# Designing a minibinder against a YrhB domain-containing protein

How do you grip a surface that offers so few large side chains? Our target is a YrhB domain-containing protein from Alphaproteobacteria, and much of the site consists of loops rich in glycine and alanine. A binder must contend with exposed backbone, which offers hydrogen bonds, and with small nonpolar patches.

Target sequence: MLTQDDAVALAKQHVFRLDPDFVVYAEPIVSGDFGWVFGYESNEFLRTENSGDMLAGNAPLLVERQTGAIHTLGTASPVEFYVENYLRTGDPHSSDCD

Starting binder, 91 residues: MLSKKQEEFVEFLTDKIFMAFKIHGVSVSKEDVRDVVYEVVYNFKLTGDKEAFLKLAKQLFGDEFREYPEHIQKDVISVFKLFLDLLEKLQ

Predicted complex (target, then binder):
């Protein structure tokens, strides 16, 4: 059982491996019994506020409350789409009706 | 021939697409990504057609990177969509 602070720390470790300049928003986009979904951005964009510095394709991260496992969602659909797939199948990218 | 601003856009978009692959844990050649981005941008310079731009991007990324899951390809194409207005301003 993770706390939100635990989940934020895990998300920060994950995005740091992608780029040391990435910063995780501590307030989740959504949360529930399953865990949390976090967004992140580049520190460069946060500093400059230039839209050209904004990350693209920065898929939100789902952190499981029970395990701390991280799932990279997507940017082509609303966050709710990926969360519903995850809750139904355990895979945020499933299109299956199983 | 691309203008200097269009060449800068190619490098800019290449970096965004490369990072999108990396975010999904997919290792790709940045040079291969750049080759595709260059071709799509060059075609847009010739045609000015936003629909053709997206169709060509889907085709070339599908052919070059066809082993990757469809959801990753969709995310990559959404990045092309995001910067289409900026590209149009460089015409």
């Amino acid at each position: 059982m993770l706390t939100q602070d635990d989940a934020v720390a895990l998300a920060k470790q994950h995005v740091f491996r992608l780029d040391p300049d990435f910063v995780v928003y501590a307030e989740p986009i959504v949360s529930g019994d399953f865990g949390w979904v976090f967004g992140y951005e580049s520190n460069e964009f946060l500093r400059t506020e230039n839209s050209g510095d904004m990350l693209a394709g920065n898929a939100p991260l789902l952190v499981e409350r029970q395990t701390g496992a991280i799932h990279t969602l997507g940017t082509a659909s609303p966050v709710e789409f990926y969360v519903e797939n995850y809750l139904r199948t355990g895979d945020p990218h499933s299109s299956d009706c199983d | 021939m691309l203008s200097k601003k269009q060449e800068e856009f190619v490098e800019f978009l290449t970096d965004k697409i490369f990072m999108a692959f990396k975010i999904h844990g997919v290792s790709v050649s940045k040079e291969d990504v750049r080759d595709v981005v260059y071709e799509v941008v060059y075609n847009f310079k010739l045609t000015g057609d936003k629909e053709a731009f997206l169709k060509l991007a889907k085709q070339l990324f599908g052919d070059e990177f066809r082993e990757y899951p469809e959801h990753i390809q969709k995310d990559v194409i959404s990045v092309f969509k995001l910067f289409l207005d900026l590209l149009e301003k460089l015409q």

Binder helix 1 runs past target L18, F22 and the stretch from G52 to N58. Binder helix 4 meets target A56, G74 to A76, and H93. All the structures and binding outcomes here come from computation, with nothing measured. Each mutant is built on the best design so far and compared with it, and every edit is to the binder.

## 1. V40A and S78T

When you put V40A and S78T into the binder, predicted affinity for the target holds. Position 40, in helix 2, makes no lasting contact either way. Binder S78 hydrogen-bonds to target T75 and rests against A76, while threonine only grazes them. Loosening these contacts has no evident cost, and we keep the starting design.

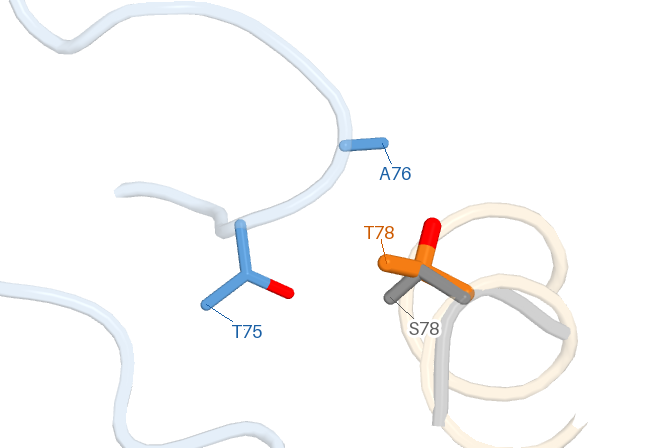
S78T beside target T75 and A76, with the old side chain gray, the new one orange and target residues blue. Each close-up shows one of several predicted models, with close polar atoms joined by dashes; a bond that most other predictions lack is treated as absent in the text.

## 2. M19F, I23F and D75Q

Our annotation for M19F, I23F and D75Q: predicted to be strongly affinity-reducing. Binder M19 and I23 normally lie against target F22 and N58, while D75 hydrogen-bonds to the backbone of target T75 and A76. The mutant has no reliable bound structure. Two rigid rings may crowd the interface, or the lost carboxylate may matter; we cannot separate these explanations.

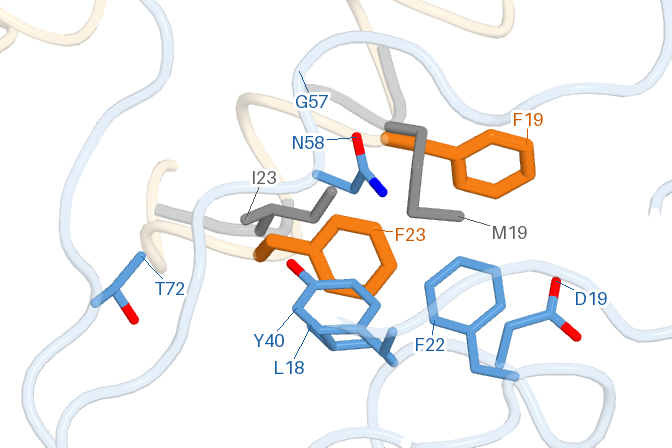
I23F and M19F laid onto the earlier pose, near target L18, F22, Y40 and N58.

## 3. V36I, L60K and S78T

Under the V36I, L60K and S78T variant, interaction with the target is predicted to be favoured. This time binder T78 retains serine's hydrogen bond to target T75 and its contact with A76. Positions 36 and 60, in helices 2 and 3, have no steady target contacts, so their influence may come through the fold. The contacts don't explain the gain, but all three edits go forward.

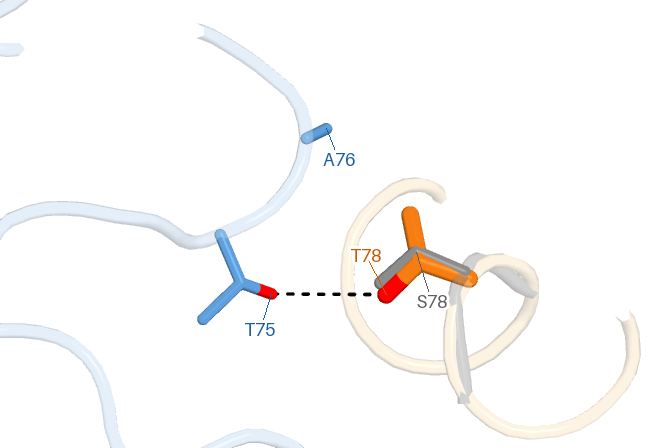
S78T next to target T75 and A76.

## 4. F12L, H24Y and D75Q

Put F12L, H24Y and D75Q into the binder, and computed affinity falls sharply. Beforehand, binder F12 covers target G52, H24 brushes target A59, T72 and L73, and D75 bonds to the target backbone. Afterwards, no placement is trustworthy. D75Q recurs here, and a neutral, longer amide may suit backbone NH groups less well than aspartate, though again it has company.

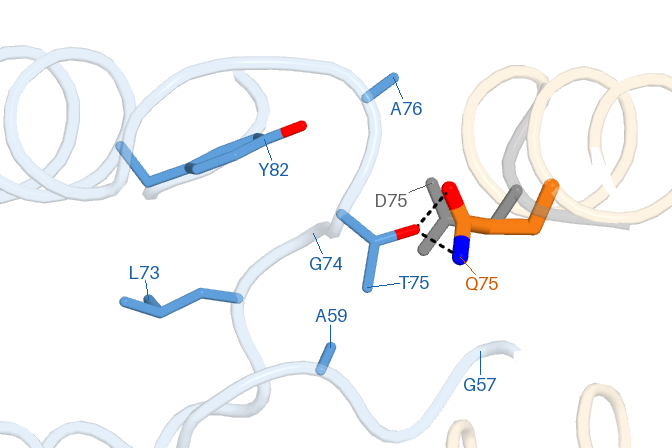
D75Q with target G74, T75, A76 and Y82 among its surroundings.

## 5. F12M and K74E

For F12M and K74E, the predicted annotation is affinity-neutral. Methionine gives up the contact that binder F12 makes with target G52, and position 74 skims target A76 whichever charge it carries. Neither the ring nor the positive charge seems essential. The best design so far stands.

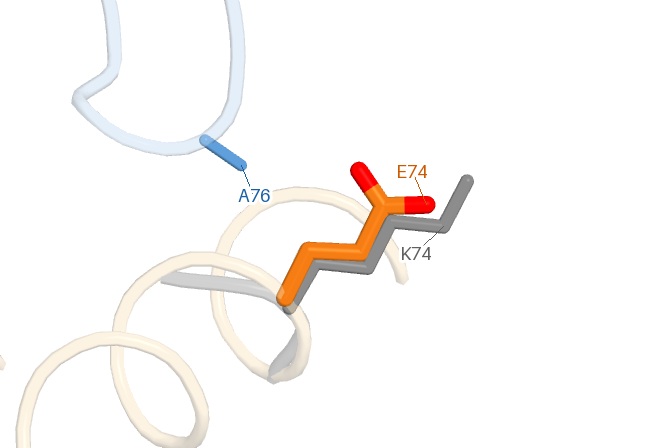
K74E alongside target A76.

## 6. M19K and H71R

With the M19K and H71R variant, interaction is expected to be disfavoured. Binder M19 leaves target F22, and its replacement lysine hardly reaches target D19. Binder R71 still lies against target H93 but lacks histidine's hydrogen bond. Meanwhile, binder K22 trades its packing against target L18 for a salt bridge with D19. The new charge pair apparently cannot repay what is lost.

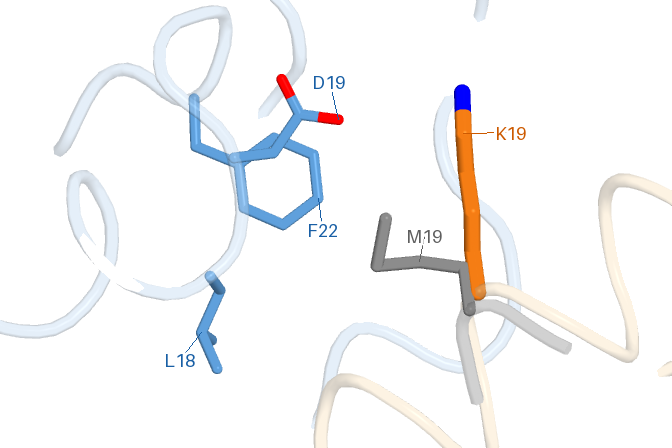
M19K near target L18, D19 and F22.

## 7. K22M, I23E and L82Y

When K22M, I23E and L82Y go in, modelled affinity drops steeply, and the binder finds no dependable position. Methionine cannot make the hydrogen bond from binder K22 to the backbone of target L18. Glutamate brings charge to where I23 meets target N58, and tyrosine adds bulk where L82 skims target A56. Any of these could be responsible.

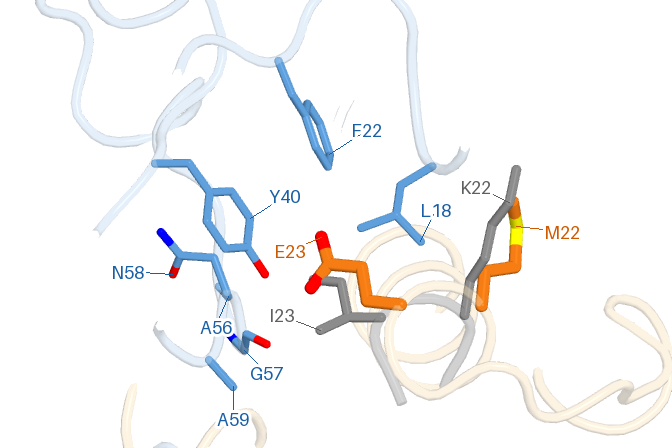
I23E and K22M laid onto the earlier pose, near target L18, F22, Y40 and N58.

## 8. Y68N and F83Y

We annotate Y68N and F83Y as affinity-enhancing in the prediction. Binder Y83 sits against target A56 just as phenylalanine does, preserving the ring while adding a hydroxyl. Position 68 has no steady target contact, though asparagine often suits loops like this one. The contacts leave the gain unexplained, and the pair joins the best design so far.

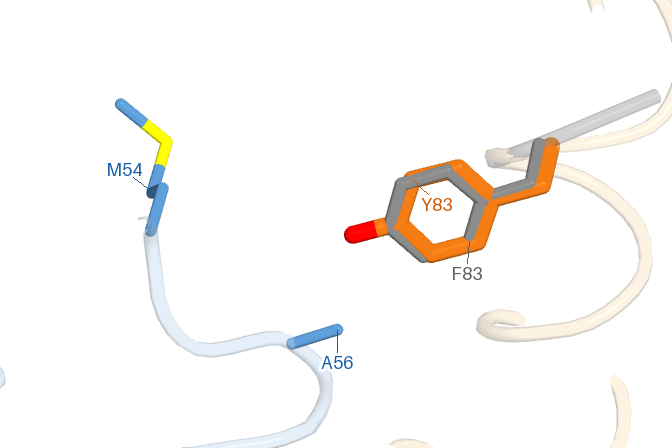
F83Y beside target M54 and A56.

## 9. H71Q, D75H and V79F

Under H71Q, D75H and V79F, interaction is predicted to be heavily disfavoured. These edits alter a whole face of helix 4: H71 against target H93, D75 on the target backbone, and V79 against target A56. No credible complex emerges. Rings at 75 and 79 plausibly need more room than this close approach allows.

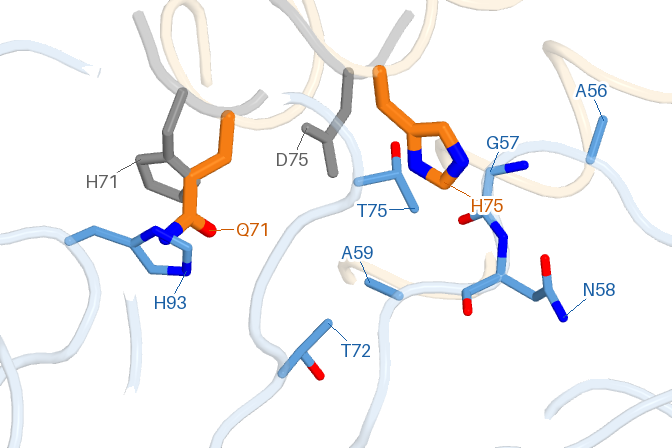
D75H and H71Q laid onto the earlier pose, near target T72, T75 and H93.

## 10. M19A, I23L and K74R

When you introduce M19A, I23L and K74R, predicted affinity falls a long way. Alanine cannot reach target F22 as binder M19 does. Binder L23 keeps target N58 and adds F22 and Y40, but binder K22 stops leaning on target L18. Position 74 remains marginal. Both substitutions for M19 that yield a usable structure lose its aromatic partner, suggesting that nonpolar reach matters.

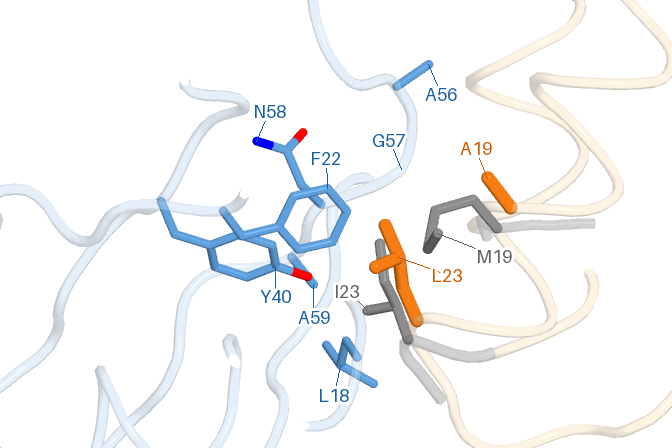
I23L and M19A among target L18, F22, Y40 and N58.

## 11. T78N and Y83K

Annotation for T78N and Y83K: strongly affinity-reducing, by prediction. Binder N78 hydrogen-bonds to the backbone of target T75 but gives up threonine's contact with A76. Binder K83 only brushes target S51, M54 and A56, and binder F12 slips off target G52. A charged, flexible chain is probably a poor replacement for a ring over alanine, although N78 may share the blame.

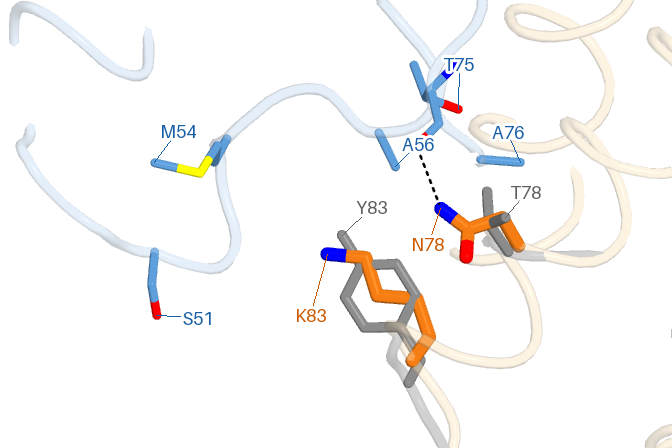
T78N and Y83K near target S51, M54, A56, T75 and A76.

## 12. A20V and E64K

In the A20V and E64K variant, the computed interaction is favoured. Binder A20 has no steady contact, whereas valine just reaches target A56 and G57. Nearby, binder H24 now settles against target T72. Valine may fill a small gap, but the charge reversal at 64, in helix 3, could help without touching the target. Both edits are carried forward.

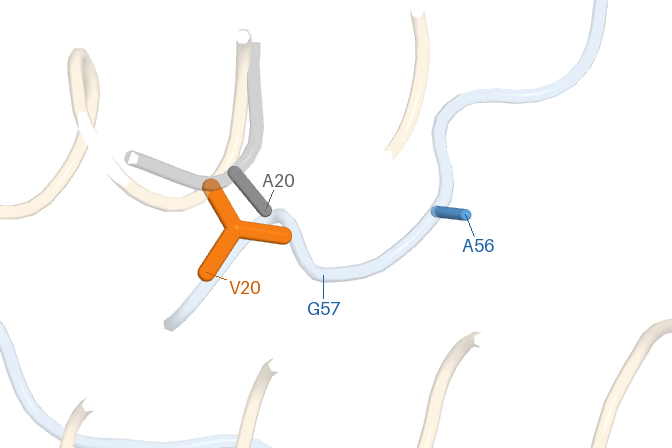
A20V facing target A56 and G57.

## 13. H71Q and D75L

Put in H71Q and D75L, and expected affinity plunges, with no convincing bound arrangement. Glutamine replaces the binder ring that meets target H93. Leucine resembles aspartate in shape but cannot accept hydrogen bonds from the backbone of target T75 and A76. Every replacement of D75 so far accompanies this kind of collapse, which points to the carboxylate without isolating it.

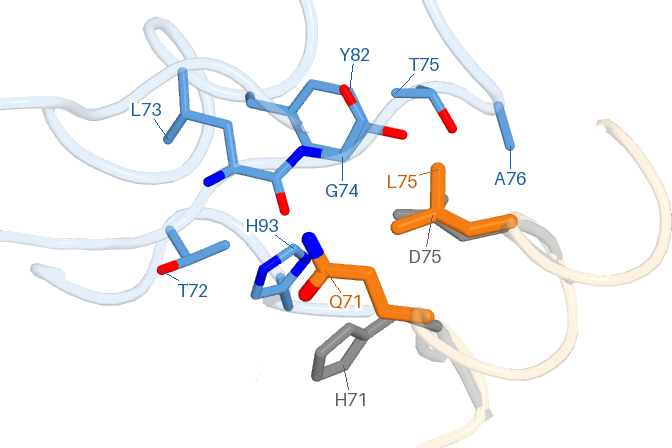
D75L and H71Q laid onto the earlier pose, near target G74, T75, A76 and H93.

## 14. I23V and T78V

The annotation for I23V and T78V is affinity-neutral, as modelled. Binder position 23 shifts its contact from target N58 to L18. Binder T78 by now only grazes target T75 and A76, and valine nestles against A76. Both edits preserve branching at the beta carbon, which may explain the tolerance. We adopt neither.

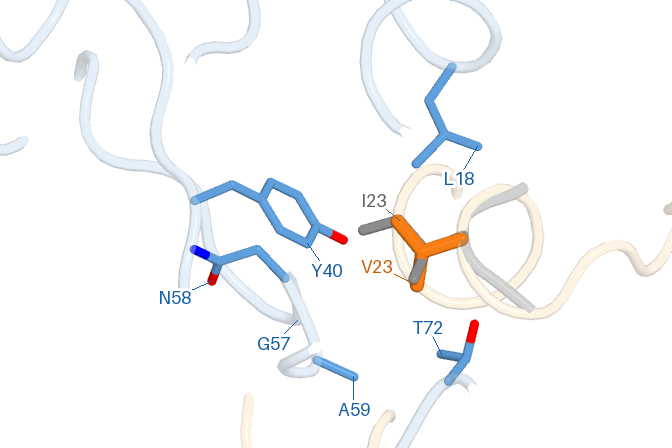
I23V among target L18, Y40 and N58.

## 15. I23L and L82I

Under the I23L and L82I variant, interaction is predicted to be strongly disfavoured. Binder L23 extends beyond target N58 to L18, F22 and Y40. However, position 82 loses its light touch on target A56, and binder F12 leaves target G52. As in mutant 10, leucine touches more and the design fares worse. Its different branching may shift helix 1, though neither mutant tests it alone.

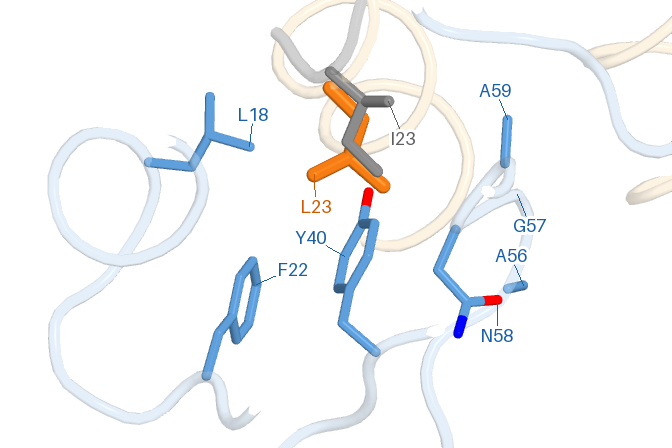
I23L among target L18, F22, Y40 and N58.

## 16. E11D and K55R

When you put E11D and K55R into the binder, predicted affinity stays about level. These positions, in helices 1 and 3, make no lasting target contact before or after. Both edits conserve charge, so little change is reasonable, and the best design so far remains.

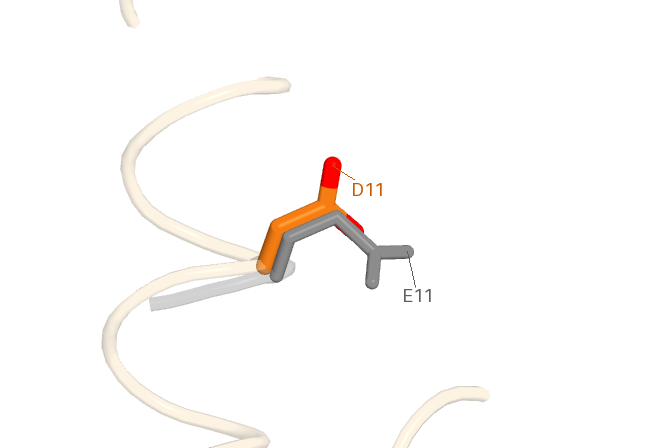
E11D, with no target residue close enough to draw.

## 17. K22Y, K74L and D75F

We label K22Y, K74L and D75F strongly affinity-reducing in the prediction. The binder cannot be placed with confidence. Aromatic rings replace both K22, which bonds to the backbone of target L18, and D75, which bonds to that of target T75 and A76. Those losses look likelier causes than the edit at 74, where lysine only skims target A76.

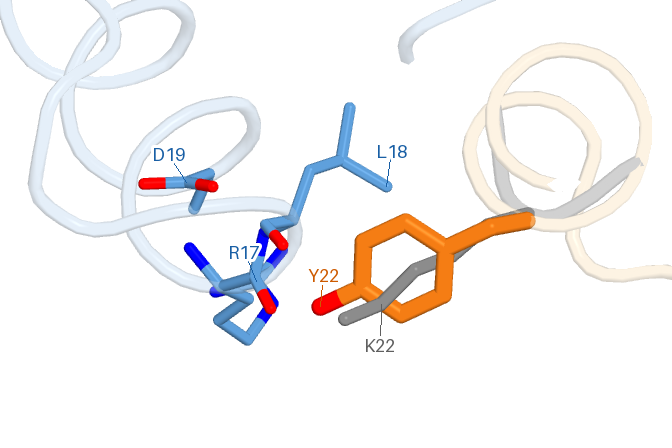
K22Y laid onto the earlier pose, near target R17, L18 and D19.

## 18. V20F and H71M

With V20F and H71M, modelled interaction is heavily disfavoured, and the bound position becomes uncertain. Binder V20 already reaches target A56 and G57, so phenylalanine may overfill the space. Methionine also removes the binder histidine that rests against target H93. Either edit could contribute.

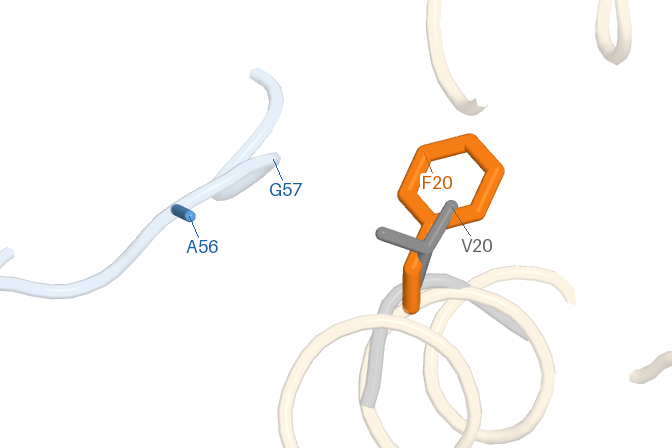
V20F laid onto the earlier pose, beside target A56 and G57.

## 19. K74Q, V79P and L82I

Introduce K74Q, V79P and L82I, and computed affinity falls sharply. Position 74 stays peripheral, P79 keeps valine's contact with target A56, and I82 moves closer against it. Binder T78 gains target G57, while binder Y83 leaves A56 to hydrogen-bond with the backbone of target S51 and M54. Proline lacks the NH a helix needs, so these new contacts may reflect distortion of helix 4.

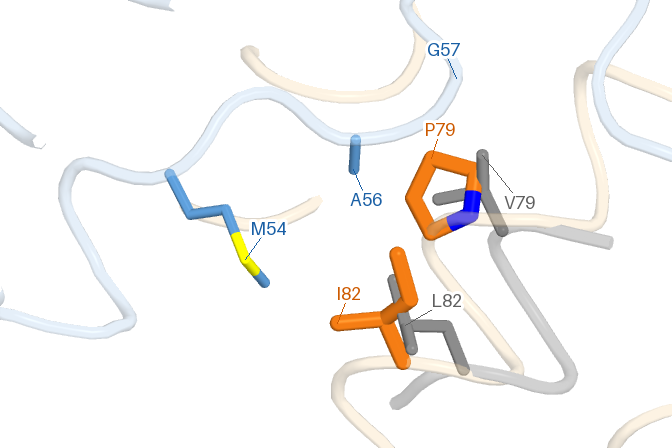
V79P and L82I near target M54, A56 and G57.

## What this target wants

The best design overall is mutant 12, carrying A20V, V36I, L60K, E64K, Y68N, S78T and F83Y. It is predicted to bind far better than the start, with a confidently modelled interface.

Final binder: MLSKKQEEFVEFLTDKIFMVFKIHGVSVSKEDVRDIVYEVVYNFKLTGDKEAFLKLAKQKFGDKFRENPEHIQKDVITVFKLYLDLLEKLQ

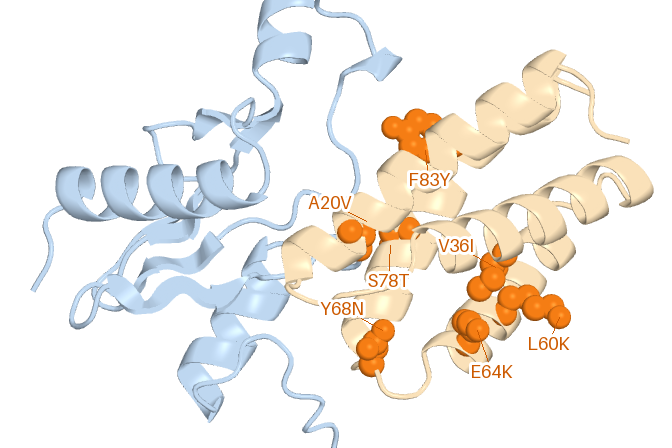
The final complex, with the target pale blue, the binder pale orange and side chains that differ from the start as orange spheres.

The predictions favour short or flexible polar side chains that meet the target's exposed backbone. The clearest case is binder D75 at target T75 and A76. Binder K22 bonds to target L18, and binder K16, never varied, bonds to target G52 and M54.

Around these bonds, the predictions favour closely fitted packing: binder M19 against target F22, isoleucine or valine at 23, a small side chain at 20, and V79 with an aromatic residue at 83 over target A56. Binder H71 and H24 meet target H93 and T72. Binder F12 covers target G52 but seems replaceable, and positions 74 and 78 allow some variety.

Since the edits come in groups, the cautions are inferences too. The predictions argue against replacing D75, adding rings at 19, 20, 23 or 79, putting charge at 19, 23 or 83, using leucine at 23, and placing proline within helix 4. On this surface, extra contacts alone do not promise better predicted binding.